Client: I have a nanobody designed against a PAS domain-containing protein from Pseudomonadota.

The target sequence is: MGEETFHPDTRALLAYGRALAGAPGATPKKGGADQVLERLFVIERTKEGRMPIRTFGQDLVKVFGRDLREHDFARFFLAPDLALMNALIDASAAAGEPAIARVTAETVCGRKLGAEILLTPLKIDATLGNRYLGLFQALGGEHFLGGRNVQFLRLGSLHPPAAKTPKAMRLVVVND

The starting design is: EVQLVESGGGLVQAGGSLRLSCVASGITYIPLIQAWYRQPPGNERDWVATIRLGSTSYADSVKGRFTVSRDNAKNTLYLQMNSLEPEDTATYYCWDFQLAIWGQGTLVTVSS

Modelled complex:
Amino acid sequence: MGEETFHPDTRALLAYGRALAGAPGATPKKGGADQVLERLFVIERTKEGRMPIRTFGQDLVKVFGRDLREHDFARFFLAPDLALMNALIDASAAAGEPAIARVTAETVCGRKLGAEILLTPLKIDATLGNRYLGLFQALGGEHFLGGRNVQFLRLGSLHPPAAKTPKAMRLVVVND
Amino acid sequence: EVQLVESGGGLVQAGGSLRLSCVASGITYIPLIQAWYRQPPGNERDWVATIRLGSTSYADSVKGRFTVSRDNAKNTLYLQMNSLEPEDTATYYCWDFQLAIWGQGTLVTVSS
């Protein structure tokens, strides 16, 4: 799947994450990067398999309807999806490059919002190397009519780093 | 170990200036959001200034007197503090969004 299918803001942060991987000439431009900053978050993967949210932008408070500090990002996914998310994050960590998941975010009242989640490893010393910069990018406007509190994230498709993307992993959205 | 290290604090007379620095060690990313906070003696930590890729913002109490800036080549965040007042006395901390940590702080004391 080509990069042209992702939201432009997701593509902007994809370029930033690749610069972290070893191409330091790629700096996010003001117009693109400024637009995404309030949708960013940082998770840490613990040895126990939790993913506490360490920081987050204010637009995420509007989507999730609560303070996300120290909430476990893994708890948004049901067990089969969590296993796939862990595999995606492992592929990202192994490559040192961003990975993208397309998800359906479901509110407490049952409304649905399509979104892209980008995760990229933050290169810190070996003792702190389990942190990831994330972007939550909504894909449409109609979902705001009814829902405020996203409760669950359901996986649609997984997009690991290109060097590790078999075509079979580009599966259709799992909805409902 | 990754640390944010503030420096440049000290004793200064009212009306004086100081420049604080914050150096991050052990990182390879380009910072997206960094901020300065301060903790006056016996009080809570207050926001001072934020720098983003395309903008800066300031608490009302410091607008026009303080300037936040960043030198990406040196991986250093700065806070230029001019026209200092005794109310600016505090321990100053830097903060980085991607690291989600604070520095150890540097004490600024403004005497009358």
């Amino acid at each position: 799947m080509g990069e042209e299918t992702f939201h432009p803001d997701t593509r902007a942060l994809l370029a930033y994450g690749r610069a972290l991987a070893g191409a330091p000439g790629a700096t996010p431009k003001k117009g693109g990067a400024d637009q995404v900053l309030e949708r960013l978050f940082v998770i840490e993967r613990t040895k126990e398999g939790r993913m506490p949210i360490r920081t987050f932008g204010q637009d995420l408070v509007k989507v999730f309807g609560r303070d996300l500090r120290e909430h476990d990002f893994a708890r948004f996914f049901l067990a089969p999806d969590l296993a796939l998310m862990n595999a995606l994050i492992d592929a990202s960590a192994a490559a040192g490059e961003p990975a993208i998941a397309r998800v359906t975010a479901e509110t407490v009242c049952g409304r649905k919002l399509g979104a892209e989640i980008l995760l990229t490893p933050l290169k810190i010393d070996a003792t702190l190397g389990n942190r990831y910069l994330g972007l939550f990018q909504a894909l449409g406007g109609e979902h705001f009519l009814g829902g405020r509190n996203v409760q669950f994230l359901r996986l649609g498709s997984l997009h690991p780093p290109a060097a590790k993307t078999p075509k079979a992993m580009r599966l259709v959205v799992v909805n409902d | 170990e990754v640390q944010l290290v503030e420096s440049g604090g000290g004793l200064v007379q009212a009306g004086g200036s100081l420049r604080l620095s914050c150096v991050a060690s052990g990182i390879t990313y380009i910072p997206l959001i960094q901020a300065w906070y301060r903790q006056p003696p016996g009080n809570e930590r207050d926001w001072v200034a934020t720098i983003r890729l395309g903008s800066t913002s300031y608490a009302d109490s410091v607008k026009g007197r303080f300037t936040v800036s960043r030198d990406n080549a040196k991986n250093t965040l700065y806070l230029q503090m001019n026209s200092l007042e005794p109310e600016d006395t505090a321990t100053y901390y830097c903060w980085d969004f991607q690291l989600a940590i604070w520095g150890q702080g540097t004490l600024v004391t403004v005497s009358s």

How does it sit?

Consultant: Every structure and binding effect here comes from computation, not from measurement. Numbering runs sequentially along each chain, with no antibody scheme.

In the binder's CDR3, Phe97 lies against the target's Leu40, Phe41, Val42, Thr55 and Phe56, while Gln98 and Leu99 reach target Leu122 and Ile124. In CDR1, Leu32 and Ile33 cover target Leu37, and CDR2's Arg52 forms a salt bridge with target Glu38. Each trial alters the parent sequence, meaning the best design so far.

Client: What happens in the first trial, with Ile30Asp and Leu32Gly?

Consultant: Predicted affinity falls sharply. In the parent, Ile30 rests on target Thr27, and Leu32 on target Tyr16 and Leu37. The variant cannot be placed reliably, so its contacts are unknown. Trading hydrophobic side chains for a charge and a bare backbone plausibly strips away useful packing.

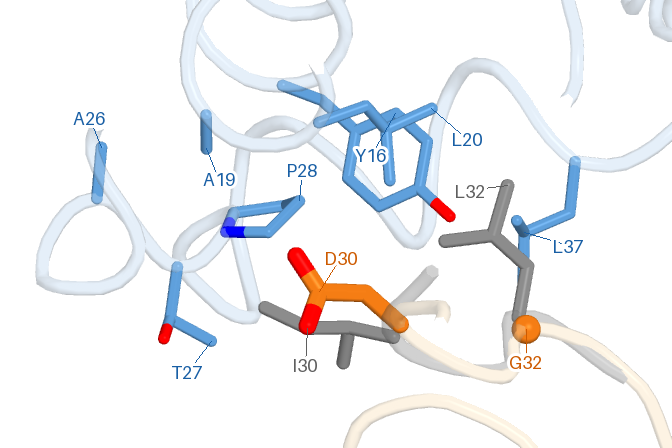
Ile30Asp and Leu32Gly overlaid on the parent's pose near target Tyr16, Thr27 and Leu37, with old side chains gray, new ones orange and target residues blue. In every panel, a dashed line is a polar contact in that particular model; some don't hold up in repeat predictions, and the text doesn't count them.

Client: How about Ile33Phe with Leu53Pro?

Consultant: That variant underperforms in silico. Phe33 meets target Leu37 as isoleucine does, but Pro53 gives up leucine's contact with target Ala33 and only grazes the nearby helix. The binder's N-terminus also loses its hydrogen bonds to target Asp125. Proline may constrain CDR2 awkwardly, though the changes cannot be separated.

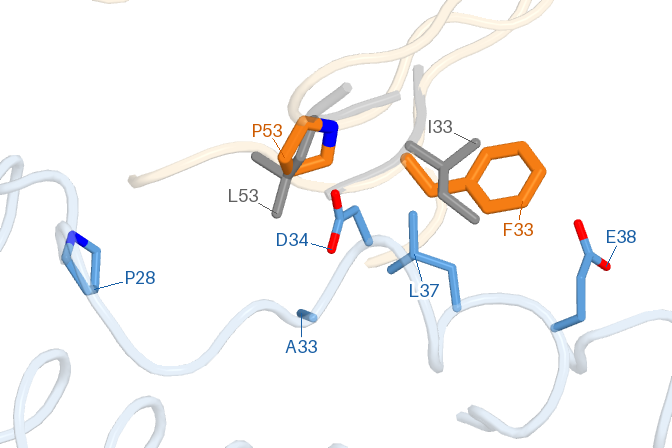
Ile33Phe and Leu53Pro beside target Ala33, Asp34 and Leu37.

Client: And Gly26Arg with Leu32Ile?

Consultant: The pair is expected to reduce affinity. In CDR1, Arg26 gains a salt bridge to target Asp125, and Ile32 adds packing against target Ala33 and Leu40. However, the backbone of binder Glu1 and Val2 stops bonding to that aspartate, which may outweigh the gains.

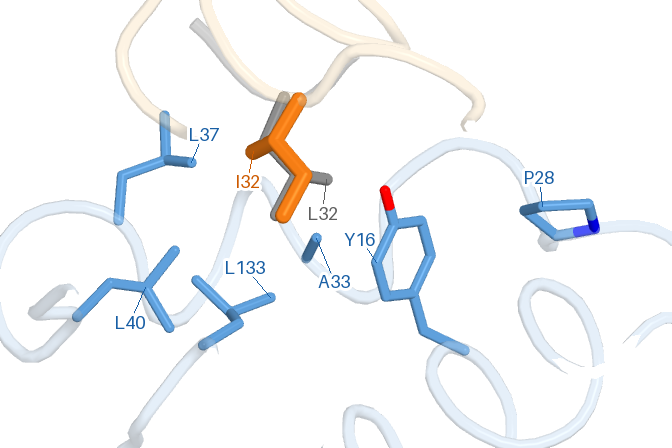
Leu32Ile among target Tyr16, Ala33, Leu37 and Leu40.

Client: What do Ile27Glu and Ile30Tyr do?

Consultant: They give a poorer predicted binder. Tyr30 lies against target Thr27 and Pro28 but lacks the old backbone hydrogen bond to target Tyr16. Glu27 stays peripheral, bringing a possibly unfavorable negative charge near target Asp125, which again loses its bonds to the binder's N-terminus.

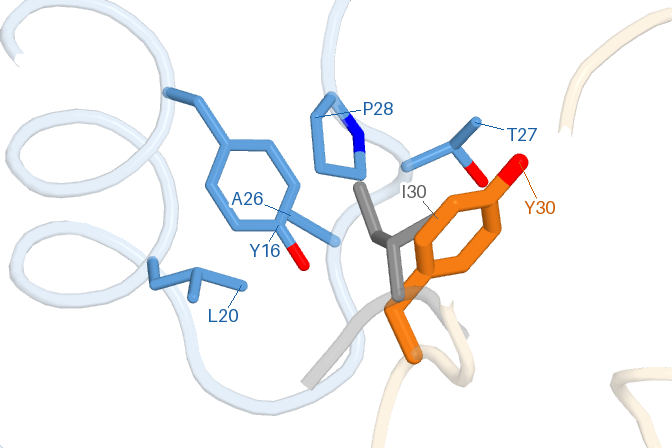
Ile30Tyr near target Tyr16, Thr27 and Pro28.

Client: What about Tyr29Ile and Gly54Ser?

Consultant: Predicted affinity rises, and this becomes the parent sequence. Where Gly54 only brushes target Asp34, Ser54 hydrogen-bonds to it through both backbone and side chain, and also touches target Gly31. Position 29 goes from marginal contact to nothing persistent. A hydroxyl suits a carboxylate, so serine is the likelier contributor, but the trial does not isolate it.

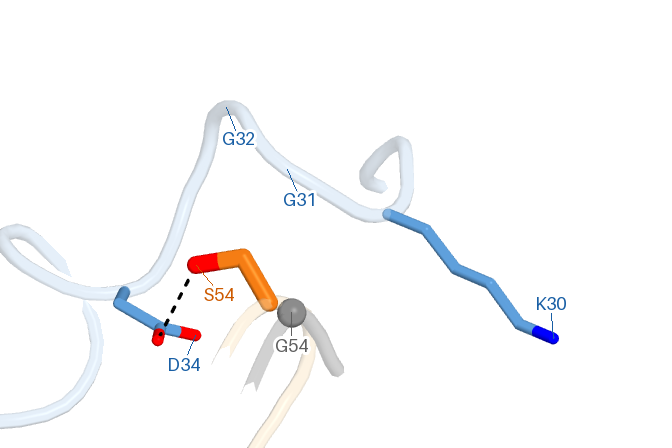
Gly54Ser beside target Gly31 and Asp34.

Client: How do Ser55Gly and Phe97Leu fare?

Consultant: They are predicted to be severely damaging. The parent's Ser55 hydrogen-bonds to target Asp34, and its Phe97 covers the strand surface around target Val42. No dependable pose emerges for the variant, so I can only infer a cost from losing the hydroxyl, the ring or both.

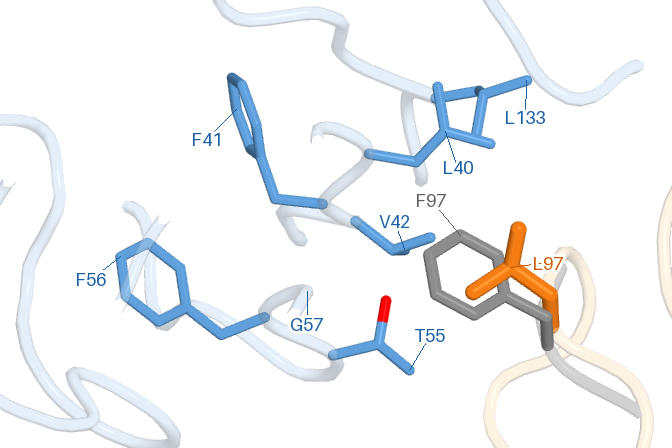
Phe97Leu with target Leu40, Val42, Thr55 and Phe56.

Client: What follows from Ile30Thr and Gln98Leu?

Consultant: This pair is expected to enhance affinity, and both changes carry forward. Thr30 keeps target Thr27 and exchanges isoleucine's contacts with target Tyr16 and Leu20 for a hydrogen bond to the target's Gly25 backbone. Leu98 gives up glutamine's hydrogen bond to target Tyr16 and settles against target Leu133. A small polar group seems to suit the target loop, and a hydrophobic one the strand.

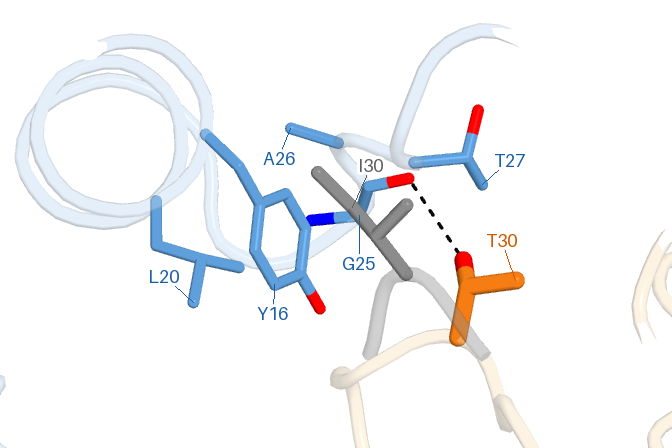
Ile30Thr beside target Gly25 and Thr27.

Client: And Arg52Ala with Leu99Ile?

Consultant: Predicted affinity drops steeply. Ala52 cannot form arginine's salt bridge to target Glu38 and scarcely reaches target Asp34 and Leu37. Ile99 retains the backbone bond to target Arg131 but loses target Ile124. The missing charge pair is a likely cause, although either change could contribute.

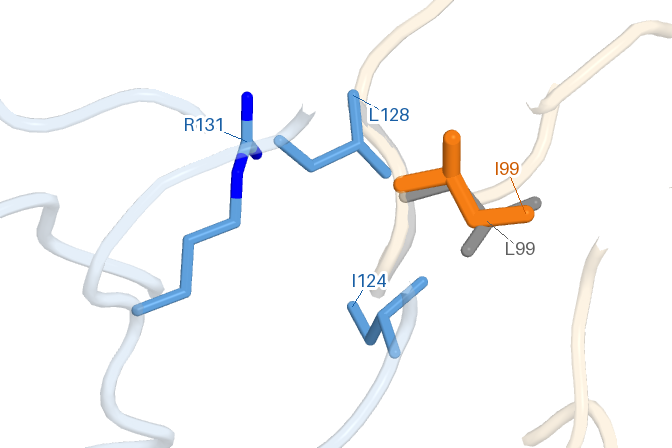
Leu99Ile near target Ile124, Leu128 and Arg131.

Client: What about Ser54Asn and Phe97Gln?

Consultant: The result is a much poorer predicted binder. Gln97 keeps the backbone bond to target Thr55 but none of the ring's packing. Asn54 likewise keeps its backbone bond to target Asp34 and loses the side-chain one. A polar amide is probably a poor substitute for a ring on that largely hydrophobic strand surface.

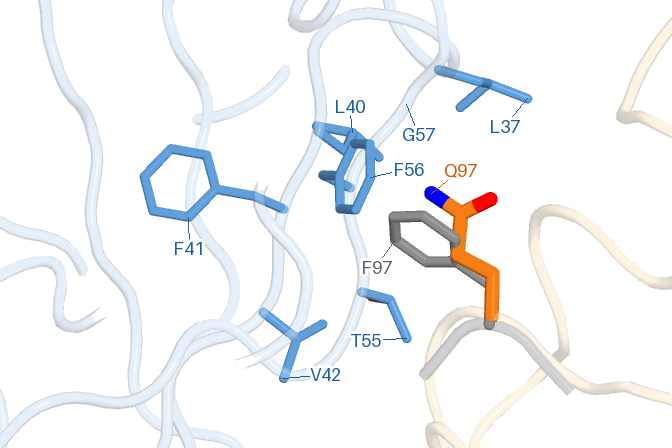
Phe97Gln facing target Leu40, Val42 and Thr55.

Client: How does the trial of Ile33Trp and Trp95His turn out?

Consultant: It underperforms badly in silico. Trp33 extends beyond target Leu37 to Glu38 and Gly57, while His95 in CDR3 loses tryptophan's contact with target Thr55. Binder Thr30 also loses its bond to target Gly25. The bulky new ring may displace CDR1, or Trp95 may be needed as support.

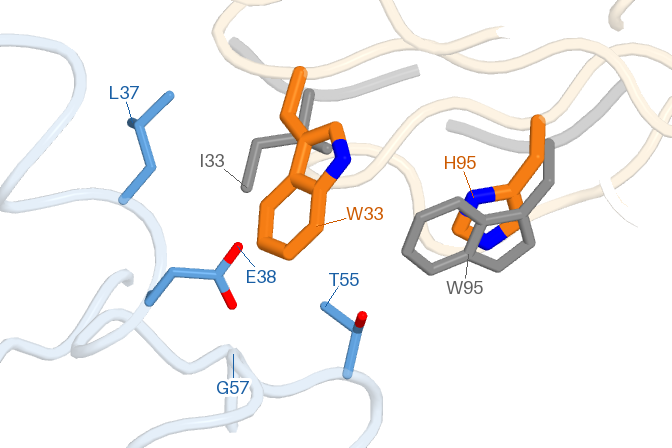
Ile33Trp and Trp95His near target Leu37, Glu38 and Thr55.

Client: And Leu53Phe with Ser55Leu?

Consultant: These are expected to reduce affinity greatly. Phe53 still finds packing, including on target Leu37, but both changed positions lose their hydrogen bonds to target Asp34, as does binder Ser54. Leu55 instead puts hydrocarbon against that carboxylate, presumably a poor exchange for polar partners.

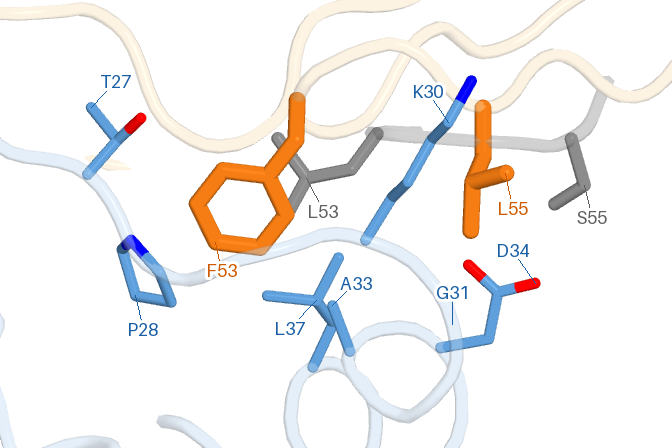
Leu53Phe and Ser55Leu around target Ala33, Asp34 and Leu37.

Client: What do Leu32Phe and Ile33Tyr bring?

Consultant: They are predicted to be advantageous and join the parent sequence. Phe32 keeps leucine's contacts with target Tyr16, Pro28 and Leu37 and adds target Leu40. Tyr33 stays on target Leu37 and hydrogen-bonds to target Glu38. Neither phenylalanine nor tryptophan makes that bond at position 33, so the hydroxyl may matter, though each comes with a different companion change.

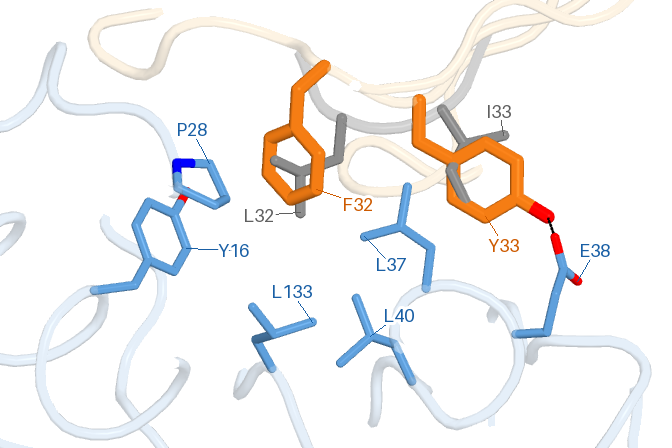
Leu32Phe and Ile33Tyr against target Tyr16, Leu37, Glu38 and Leu40.

Client: How about Arg52Asn and Phe97Leu?

Consultant: Predicted affinity falls a long way. Asn52 loses the salt bridge to target Glu38 and the packing on target Leu37. Leu97 holds only the backbone bond to target Thr55, suggesting that hydrophobicity without the ring's reach is insufficient. The two losses cannot be weighed separately.

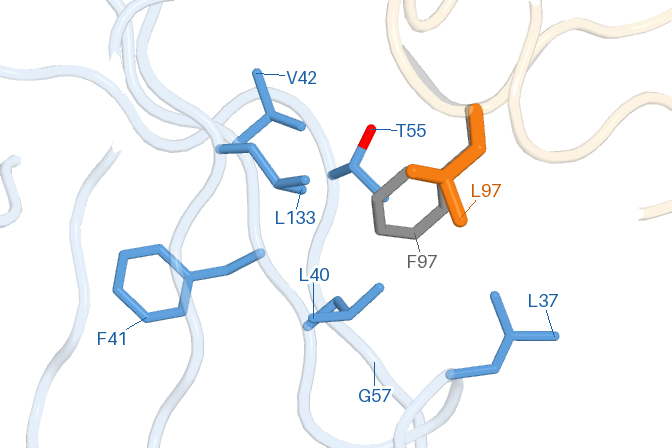
Phe97Leu opposite target Leu40, Phe41, Val42 and Thr55.

Client: What happens with Leu98Ile and Leu99Trp?

Consultant: That is a far poorer predicted binder, and the local contacts do not readily explain it. Ile98 still meets target Leu122 and Leu133, though its backbone bond to target Arg131 goes, and Trp99 adds target Leu122 and Lys123. Binder Thr28 and Ile29 lose contacts with the target loop around Ile124, so tryptophan may be crowding them out.

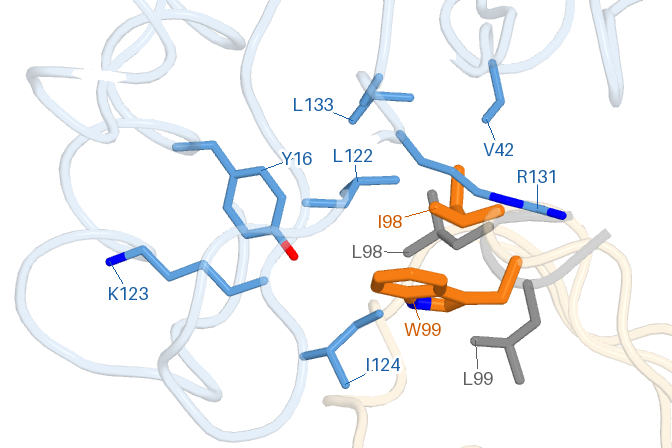
Leu98Ile and Leu99Trp near target Leu122, Ile124, Arg131 and Leu133.

Client: And Ile27Trp with Leu98Ser?

Consultant: The combination is predicted to be highly damaging. Ser98 loses leucine's packing against target Leu122 and Leu133 and its backbone bond to target Arg131. Trp27 engages target Lys123 and Ile124 more than isoleucine does, but binder Thr28 loses its hydrogen bonds there. Serine is probably too small and polar for its site.

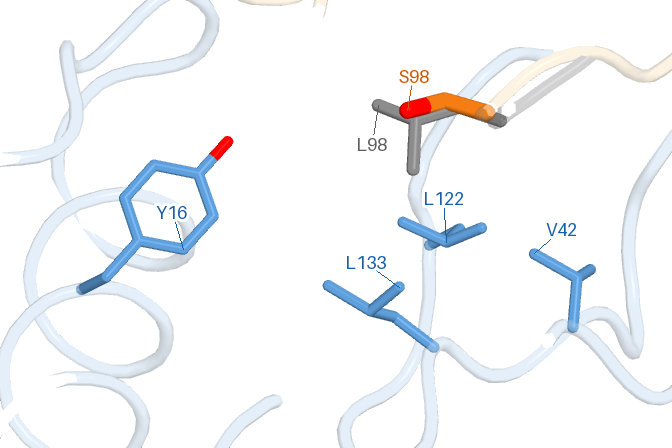
Leu98Ser near target Val42, Leu122 and Leu133.

Client: What about Leu53Asn and Phe97Gln?

Consultant: They underperform by a wide margin in silico. In the parent, Leu53 rests on target Pro28 and Leu37, and Phe97 on the target's strands. The variant's placement is too uncertain to read contacts from, but making both hydrophobic side chains polar plausibly undermines that packing.

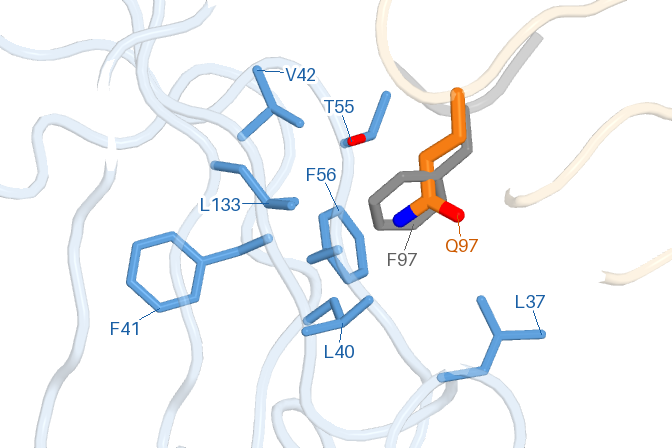
Phe97Gln with target Leu40, Phe41, Val42 and Phe56.

Client: Which design comes out best overall?

Consultant: The one carrying Tyr29Ile, Ile30Thr, Leu32Phe, Ile33Tyr, Gly54Ser and Gln98Leu. It is a far better predicted binder than the start, with a confidently modelled interface.

Its sequence is: EVQLVESGGGLVQAGGSLRLSCVASGITITPFYQAWYRQPPGNERDWVATIRLSSTSYADSVKGRFTVSRDNAKNTLYLQMNSLEPEDTATYYCWDFLLAIWGQGTLVTVSS

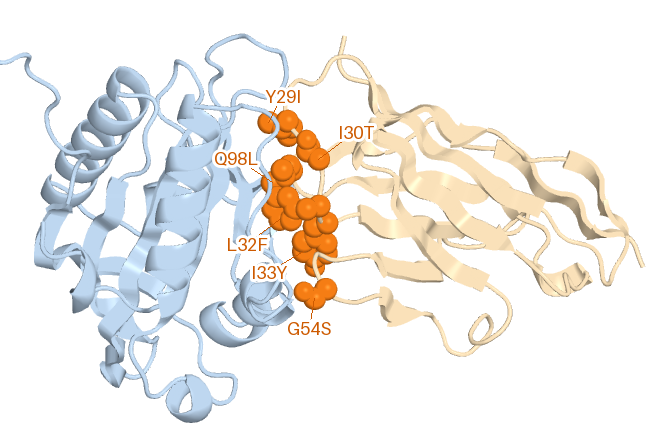
The final complex, with the target pale blue, the binder pale orange and side chains that differ from the start as orange spheres.

Client: So what does this target want from a binder?

Consultant: The changes all come in pairs, so individual preferences are inferences. In CDR3, the predictions favor phenylalanine at 97 over the target strands around Val42 and Thr55, with leucines at 98 and 99 against target Leu122, Leu133 and Ile124. In CDR1, they favor threonine at 30 by the target's Gly25 backbone, phenylalanine at 32 near target Tyr16 and Leu40, and tyrosine at 33 spanning target Leu37 and Glu38. In CDR2, they favor arginine at 52 for target Glu38, leucine at 53 for target Pro28 and Leu37, and small hydrogen-bond donors, the serines at 54 and 55, for target Asp34.

They disfavor variants that replace the binder's Phe97, Arg52 or Trp95, deprive target Asp34 of polar partners, or put tryptophan at binder positions 27, 33 or 99. Extra contact from a bigger side chain often comes with lost hydrogen bonds elsewhere, so the predictions favor added packing that leaves the polar anchors in place.